Minibinder substitutions against the Burkholderia cepacia beta-barrel assembly-enhancing protease

Target sequence: MLQEALREQYSWVNTPAARFPETDFVCHPLDLPPPSAEAAEWFDLALSKSRGQEQEMAYVEAATRGHWRAAARLASAALDDEDWEAAQPVIAWLLKHQIPSGYAKLAELLAATSAYDGAPVAESTQSMVTSLRWRAAQLGDPVALAEMSRHFARQGRTELAADLLACAQRQNPDIR

Starting binder sequence: MKRKKLTKKELLKVLYDLLKAFLKDDDFKEFWSSFDPETREYWIEVFKKMFGEDFDPEFFERR

Predicted starting complex, target first:
Amino acid sequence: MLQEALREQYSWVNTPAARFPETDFVCHPLDLPPPSAEAAEWFDLALSKSRGQEQEMAYVEAATRGHWRAAARLASAALDDEDWEAAQPVIAWLLKHQIPSGYAKLAELLAATSAYDGAPVAESTQSMVTSLRWRAAQLGDPVALAEMSRHFARQGRTELAADLLACAQRQNPDIR
Amino acid sequence: MKRKKLTKKELLKVLYDLLKAFLKDDDFKEFWSSFDPETREYWIEVFKKMFGEDFDPEFFERR
């Protein structure tokens, strides 16, 4: 039922990747079940800690209870540290549960793999990375929305960029 | 905590395993086919070159 609804909602994603940026944008903020009270308590504890092992453990406790934002933060931290083996199972979990940020994290891994030894990223890889981020953004992922806002701003699409950023800031006002 | 820095091959293995799992799910197999052929061929060739015998070309090339 949920898989089917998500599949129907995302039917336009099956169009050629080059056409995604030209689709009119409508802000669909994330509409995912809220975390359990216990998961939220672990997430709040993690937010109160500085970066380190205690914060990571608290994010793990929240994520194992289904807190997708905790999982997304774990994936980001692992990717930032170039700890790809730690990132992989978290990204897989996000993708398995169809969490929009999973597509954005897969894009980050794809980009990191392509640029690993400093080589220029191929145009074909850039296209795939952009399409994954755009899919996450259209599904409401606030980080992906901000990333795509910057992407379209660089192309001179200032009105679309503003709409995307506004959609992201509606969910997280600290996003720039 | 000890963090192991991966070789490029190990990093590509992480990516390969994710893409392979992702593409096996019927809900997502249309995702791969939505990319232009040049993008698909580029990544197929990257994996063929890196993994040789361990690469399953039929799964990717049909999608």
């Amino acid at each position: 039922m949920l898989q089917e609804a998500l599949r129907e909602q995302y039917s336009w994603v099956n169009t050629p990747a080059a056409r995604f940026p030209e689709t009119d944008f409508v802000c669909h903020p994330l509409d995912l079940p809220p975390p359990s009270a216990e998961a939220a308590e672990w997430f709040d504890l993690a937010l109160s800690k500085s970066r380190g092992q205690e914060q990571e453990m608290a994010y793990v406790e929240a994520a194992t209870r289904g807190h997708w934002r905790a999982a997304a933060r774990l994936a980001s931290a692992a990717l930032d540290d170039e700890d790809w083996e730690a990132a992989q199972p978290v990204i897989a979990w996000l993708l398995k549960h169809q969490i929009p940020s999973g597509y954005a994290k897969l894009a980050e891994l794809l980009a990191a793999t392509s640029a690993y030894d400093g080589a220029p990223v191929a145009e074909s890889t850039q296209s795939m990375v952009t399409s994954l981020r755009w899919r996450a953004a259209q599904l409401g992922d606030p980080v992906a929305l901000a990333e795509m806002s910057r992407h379209f701003a660089r192309q001179g699409r200032t009105e679309l960029a503003a709409d995307l950023l506004a959609c992201a800031q509606r969910q997280n006002p600290d996003i720039r | 905590m000890k963090r192991k820095k991966l070789t490029k091959k190990e990093l590509l293995k992480v990516l390969y395993d994710l893409l392979k799992a992702f593409l096996k799910d019927d809900d997502f197999k249309e995702f791969w086919s939505s990319f232009d052929p040049e993008t698909r061929e580029y990544w197929i060739e990257v994996f063929k070159k890196m993994f040789g015998e361990d690469f399953d070309p039929e799964f990717f090339e049909r999608r």

All structures and effects reported here are computed, and none is measured.

The first mutant changes binder Leu6 to Ile, Glu30 to Asp and Phe35 to Ala, for a predicted loss against the starting design. Neither molecule settles into a reliable position on the target, so contacts cannot explain the difference. The starting design remains the reference.

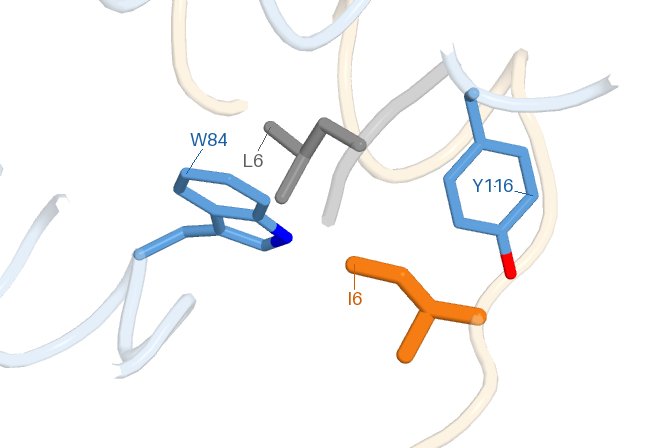
Leu6 to Ile near target Trp84 and Tyr116, with the old binder overlaid on the new pose, the old side chain gray, the new one orange and target residues blue. Throughout, dashed lines are the polar contacts of just the one model drawn; only those that persist from model to model count as bonds in the text.

Phe31 to Trp with Thr39 to Glu gives a predicted gain and becomes the reference. The binder now has a defined pose. Trp31, in its second helix, rests against target Met128 and Leu132 and hydrogen bonds to Ser131, while Glu39, in its third helix, lies against target Ser124. An indole offers a broad nonpolar face and a hydrogen bond donor, which plausibly suits this mixed surface, though either substitution could be responsible.

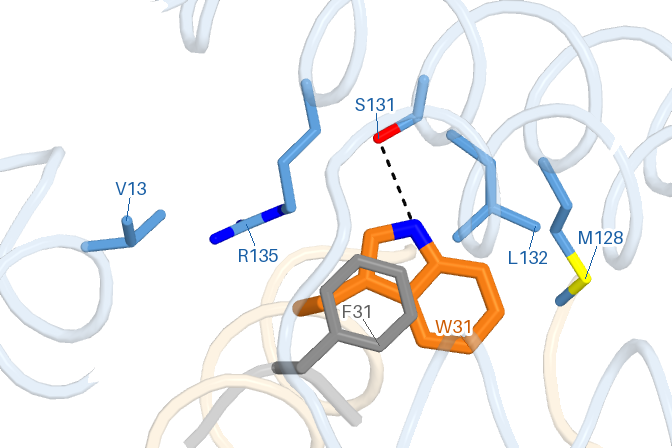
Phe31 to Trp, with target Met128, Ser131, Leu132 and Arg135.

Arg3 to His, Val14 to Leu and Glu39 to Asn together leave the prediction about level, and the reference stands. In the binder's N-terminal loop, His3 trades a salt bridge to target Asp83 for a hydrogen bond to the Asp81 backbone. Leu14, in the first helix, keeps target Gln88 and exchanges Leu109 for Trp84 and Glu85. Asn39 still meets target Ser124. These look like roughly even exchanges.

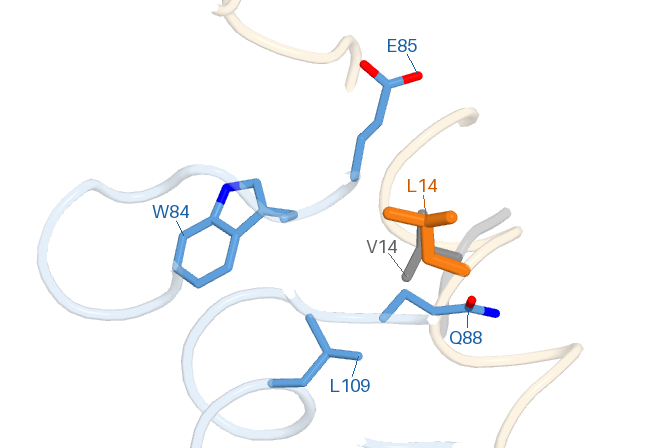
Val14 to Leu, with target Trp84, Glu85, Gln88 and Leu109.

A mutant with Arg3 to Asn, Phe35 to Met and Trp43 to Phe shows a large predicted loss. No reliable pose remains. In the reference, Arg3 pairs with target Asp83, and the loop residue Phe35 covers target Ser127, Met128 and Ser131. Trp43, in the third helix, lies across target Leu110, Thr113, Ser114 and Met128 and hydrogen bonds to Thr125. Phenylalanine is smaller and cannot make that bond, which may contribute.

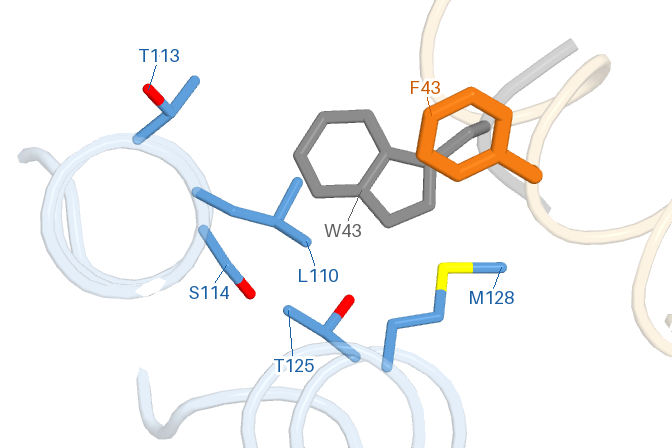
Trp43 to Phe, overlaid on the earlier pose, with target Leu110, Thr113, Ser114, Thr125 and Met128.

With Leu15 to Asn, Phe28 to Trp and Trp43 to Asn, the predicted loss is again large. The model can no longer place the binder with confidence. Leu15, in the first helix, had packed against target Leu109, Leu110 and Thr113, and Phe28, in the second, against target Tyr103. Small polar amides at both 15 and 43 probably cover the nonpolar patch around target Leu110 poorly.

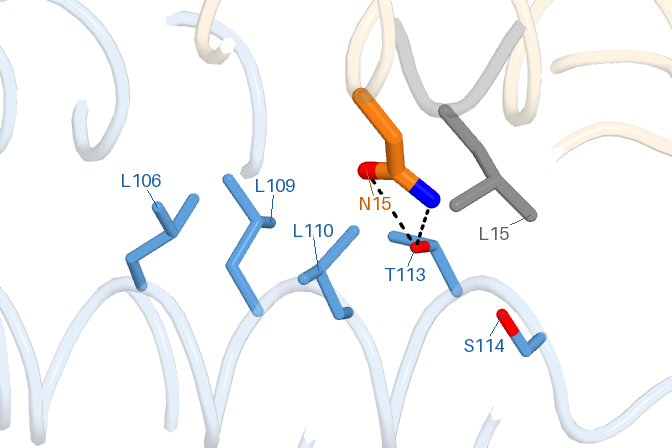
Leu15 to Asn, with target Leu106, Leu109, Leu110 and Thr113.

Combining Leu18 to His, Phe35 to Val and Glu39 to Arg produces a large predicted loss. The pose becomes uncertain here too. Leu18, in the first helix, normally sits against target Gln88, Ala92 and Leu106, a largely nonpolar spot that seems ill suited to an imidazole. The mutant also shrinks the side chain that covered target Ser127, Met128 and Ser131 and reverses the charge beside Ser124, so the cause cannot be singled out.

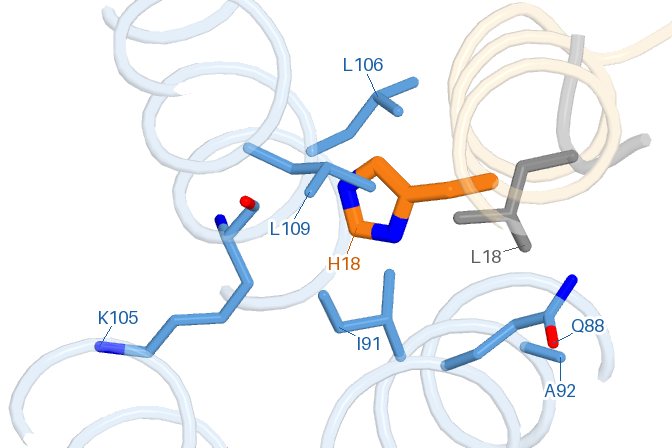
Leu18 to His, overlaid on the earlier pose, with target Gln88, Ile91, Ala92 and Leu106.

Leu18 to Lys, Phe22 to Met and Tyr42 to Leu also bring a large predicted loss. With no dependable pose, only the old contacts can be read: Phe22, in the first helix, lay on target Leu95, and Tyr42, in the third, on target Ala122. Burying a lysine charge beside target Ala92 and Leu106 would be costly, and both polar replacements of Leu18 are consistent with a need for a hydrophobic residue.

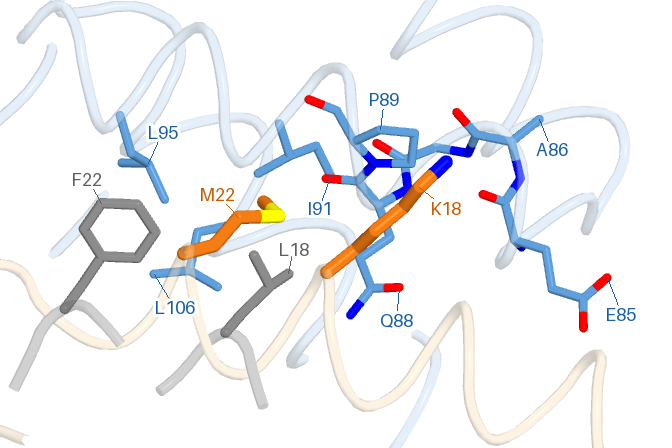
Leu18 to Lys and Phe22 to Met, overlaid on the earlier pose, with target Gln88, Ile91, Leu95 and Leu106.

Leu6 to Gly, Asp27 to Ser and Tyr42 to Asp yield a predicted gain, and this mutant takes over as the reference. The binder shifts on the target. Gly6 gives up the leucine's packing on target Trp84 and Glu85, keeps its backbone hydrogen bond to Tyr116 and adds another to the Glu82 backbone. Nearby, binder Lys5 forms a salt bridge with target Glu82, and the backbone of binder Thr7 bonds to target Trp84. Glycine's flexibility may let this loop lie closer.

The other two positions do little directly: Ser27 grazes target Tyr103 where Asp27 grazed Arg135, and Asp42 has no stable partner in this model. Binder Phe28 leaves target Tyr103, and binder Leu15 leaves target Leu109 and Thr113.

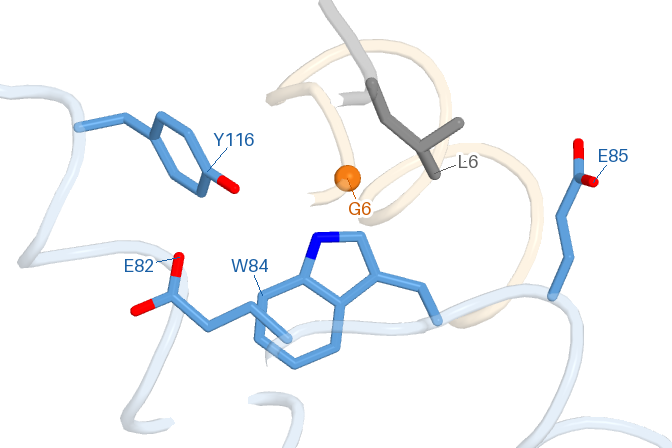
Leu6 to Gly, with target Glu82, Trp84, Glu85 and Tyr116.

Changing Lys4 to Ser, Gly6 to Arg and Leu11 to Arg causes a large predicted loss. The binder no longer docks convincingly. Lys4 only brushed target Glu82, but Leu11, in the first helix, filled a pocket formed by target Trp84, Leu109, Ala112, Thr113 and Tyr116. A long, charged arginine is probably a poor fit there, and another at position 6 may disturb the loop's backbone bonds.

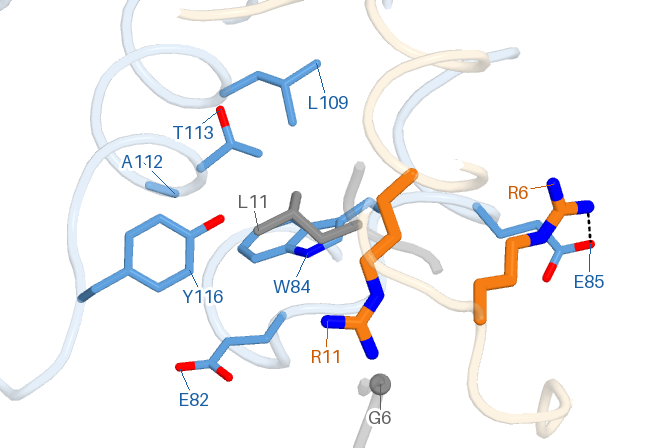
Leu11 to Arg and Gly6 to Arg, with target Glu82, Trp84, Leu109 and Tyr116.

The pair Asp17 to Asn and Arg40 to Lys earns a predicted gain and is carried forward in the new reference. In the first helix, Asn17 packs against target Gln88, which the aspartate only skimmed, perhaps because a neutral amide is easier to bury. Position 40 has no lasting target contact either way. Binder Leu15 regains target Leu109, but the salt bridges from binder Lys5 to target Glu82 and from binder Glu39 to target Arg19 disappear, so the contacts explain the gain only partly.

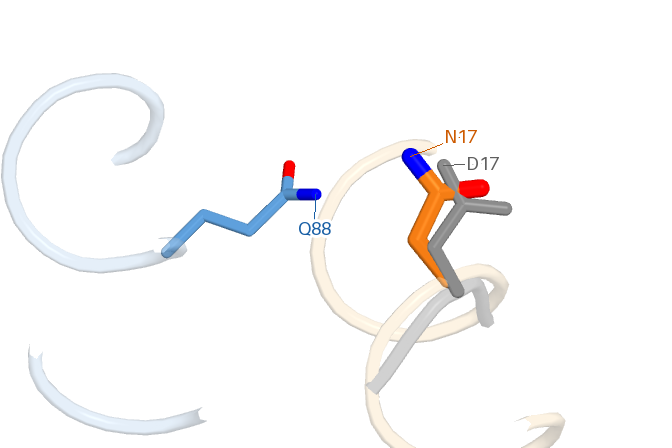
Asp17 to Asn, with target Gln88.

For Lys8 to Val, Asp42 to Gln and Trp43 to Glu, the result is a large predicted loss. The pose moves. Val8, in the first helix, stays on target Tyr116 but lacks the lysine's salt bridge to Asp117. Asp42, which in this reference hydrogen bonds to target Ser127, gives way to a glutamine bonded to the target Ser124 backbone. Trp43 had covered target Met128, Ser131 and Leu132, whereas Glu43 retains only Met128 and bonds to Thr125. Binder Val46 also lifts off target Ser124 and Met128. The new polar bonds apparently fail to make up for the lost packing and charge pair.

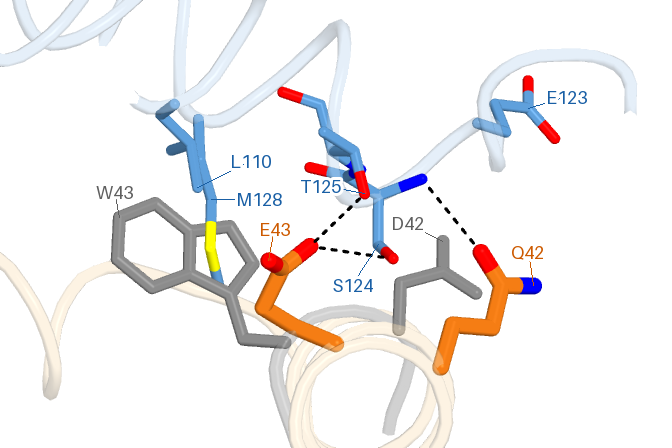
Trp43 to Glu and Asp42 to Gln, with the old binder overlaid on the new pose and target Ser124, Thr125 and Met128 drawn.

Glu10 to Thr with Trp31 to Met makes little predicted difference, and the reference is unchanged. Thr10, in the first helix, removes a negative charge close to target Glu85 and packs on that residue and Trp84. Met31 keeps target Arg135 but loses the tryptophan's contacts with Tyr103 and Leu132. Relief of repulsion may offset the reduced packing, or both effects may be small.

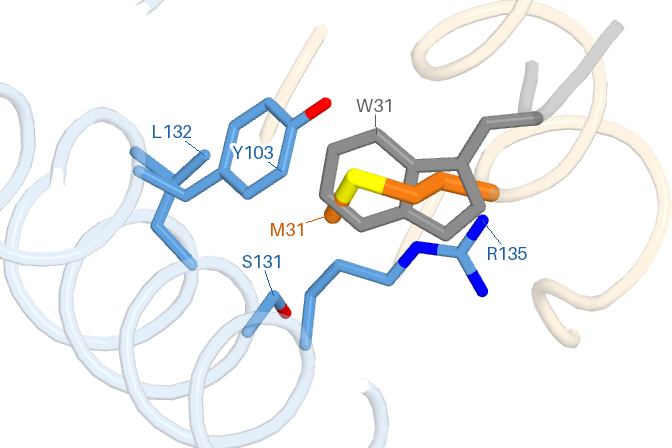
Trp31 to Met, with target Tyr103, Ser131, Leu132 and Arg135.

Substituting Leu11 to Phe, Leu15 to Tyr and Trp43 to Thr leads to a large predicted loss. Phe11 touches the same pocket residues as leucine, but the binder is displaced and its Gly6 loses the bond to target Tyr116. Tyr15 keeps target Leu110 and swaps Leu109 for Thr113. Thr43 makes only glancing contacts around target Met128. Extra bulk on the first helix and too little on the third could both matter.

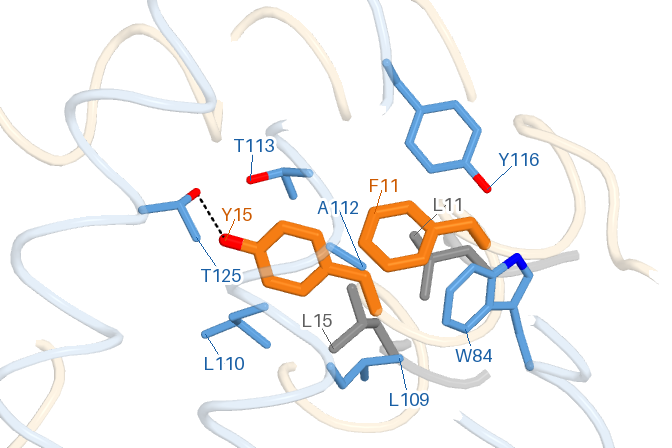
Leu11 to Phe and Leu15 to Tyr, with target Trp84, Leu109, Leu110, Thr113 and Tyr116.

Thr7 to Tyr together with Leu11 to Trp comes out as a large predicted loss. No trustworthy pose is found. The loop residue Thr7 had been in light contact with target Trp84 and Tyr116, which also line the pocket for binder Leu11. Two large rings probably overcrowd this corner.

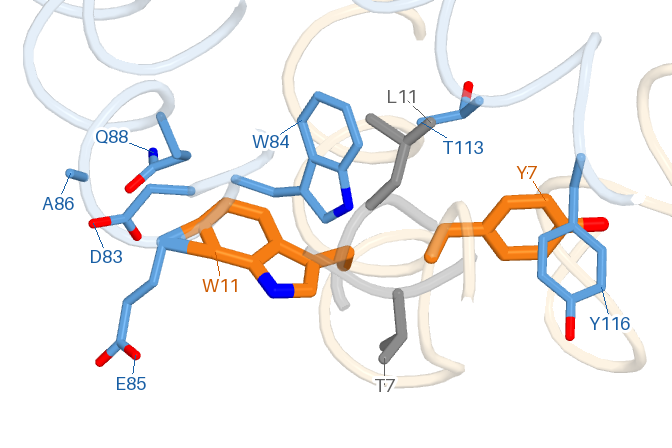
Leu11 to Trp and Thr7 to Tyr, with target Trp84, Thr113 and Tyr116.

A large predicted loss follows Leu11 to Phe with Leu12 to Ala. Phe11 again keeps the leucine's neighbours while the pose shifts, and binder Trp43 and Val46 lose target Leu132 and Met128, respectively. Leu12 scarcely reached target Thr113, and Ala12 merely grazes target Leu2 and Gln3. This suggests that the ring at 11 pushes the binder out of position, although Leu12 could also be supporting the binder's own fold.

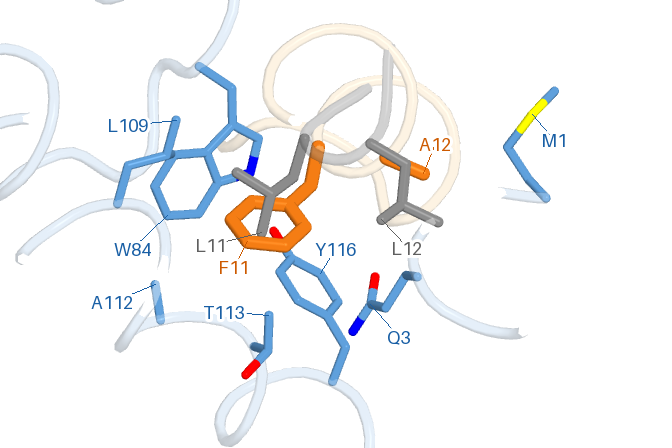
Leu11 to Phe and Leu12 to Ala, with target Trp84, Leu109, Ala112, Thr113 and Tyr116.

Lys2 to Ser, Arg3 to Asn and Glu53 to Asp have essentially no predicted effect, so the reference stays. Loop positions 2 and 53 have no persistent target contact before or after. Asn3 gives up the arginine's salt bridges to target Glu56 and Asp81, while binder Glu39 comes against target Arg19. Exposed salt bridges on a flexible terminus often contribute little, which may be the case here.

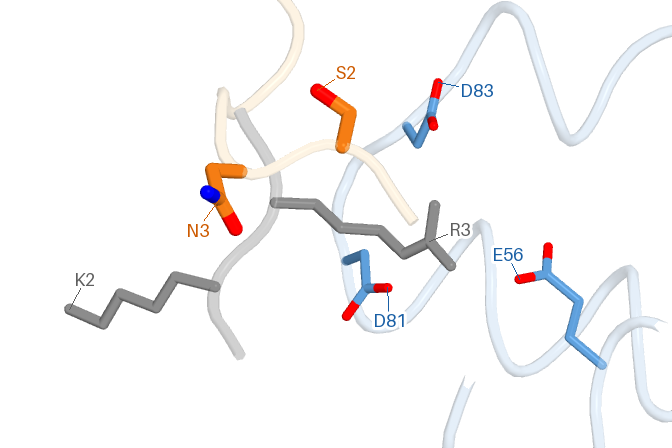
Arg3 to Asn and Lys2 to Ser, with target Glu56, Asp81 and Asp83.

Thr7 to Ser, Leu19 to Phe and Asp25 to Leu deliver a predicted gain, and all three enter the reference. Ser7 makes a backbone hydrogen bond to target Trp84, which the threonine only brushed in the preceding reference. Phe19, in the first helix, keeps target Leu106 and extends to Met128. In the following loop, Leu25 packs on target Leu95 and Lys96, where the aspartate hardly made contact. Wider nonpolar coverage is a likely reason, but no substitution is tested alone.

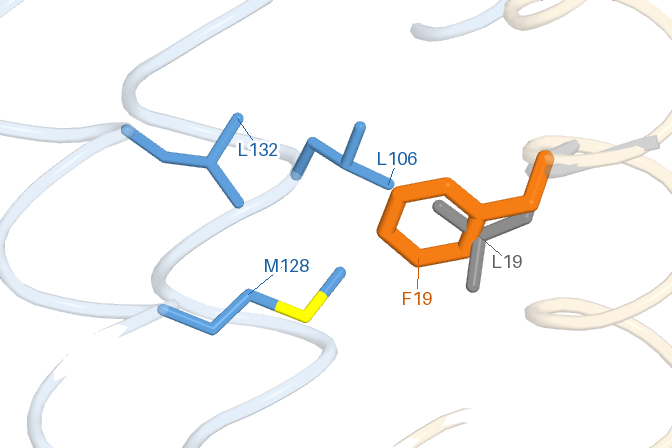
Leu19 to Phe, with target Leu106, Met128 and Leu132.

Arg3 to Asn, Ala21 to Glu and Trp43 to Phe result in a predicted loss. Asn3 drops the salt bridges to target Asp81 and Asp83, and position 21 stays clear of the target. Phe43 keeps target Met128 but trades Leu132 for Ser127. Binder Trp31 and Phe35 pick up target Met128 and Ser131, respectively, while binder Ser27 leaves target Gln98. Since Asn3 was tolerated in an earlier mutant, the smaller ring at 43 is a reasonable suspect, though Glu21 is not excluded.

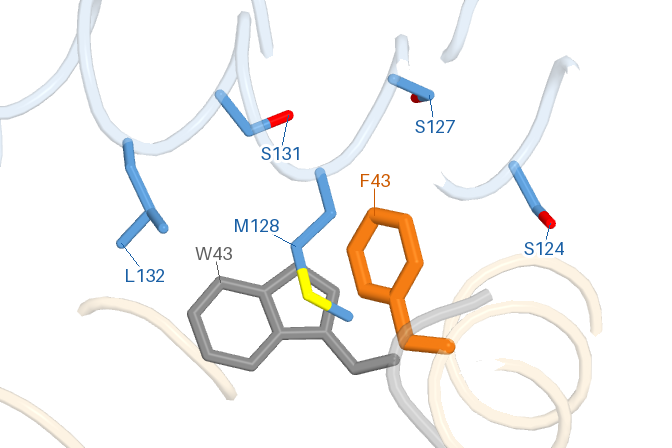
Trp43 to Phe, with target Ser127, Met128, Ser131 and Leu132.

The best design overall is the reference that adds Ser7, Phe19 and Leu25 to the earlier Gly6, Asn17, Ser27, Trp31, Glu39, Lys40 and Asp42. It shows a large predicted gain over the start and has a confidently modelled interface.

Final binder sequence: MKRKKGSKKELLKVLYNLFKAFLKLDSFKEWWSSFDPEEKEDWIEVFKKMFGEDFDPEFFERR

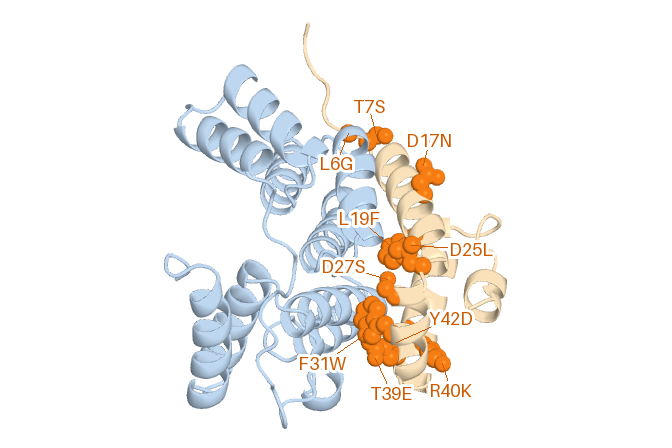
The final complex, with the target pale blue, the binder pale orange and side chains that differ from the start shown as orange spheres.

The predictions favor a hydrophobic face on the binder's first helix, with Leu11 in the pocket between target Trp84 and Tyr116, Leu15 on target Leu109 and Leu110, and Leu18 on target Ile91, Ala92 and Leu106. Binder Phe19, Phe22 and Leu25 extend that face to target Met128, Tyr103 and Leu95. A second cluster places binder Trp43, Trp31, Val46 and Phe47 around target Met128 and Leu132, with methionine apparently tolerated at 31.

At the edges, the predictions favor small residues at binder positions 6 and 7, whose backbone bonds to target Glu82, Trp84 and Tyr116, and a neutral Asn17 beside target Gln88. In the final model, binder Lys8 pairs with target Asp117, binder Asp42 pairs with target Arg19, and binder Glu39 hydrogen bonds to target Ser131. Binder Arg3 appears dispensable.

The changes to avoid, judging from mutants that all carry several substitutions, are aromatic or charged residues at 11, asparagine or tyrosine at 15, polar residues at 18, bulk at 6 or 7, and anything smaller than tryptophan at 43.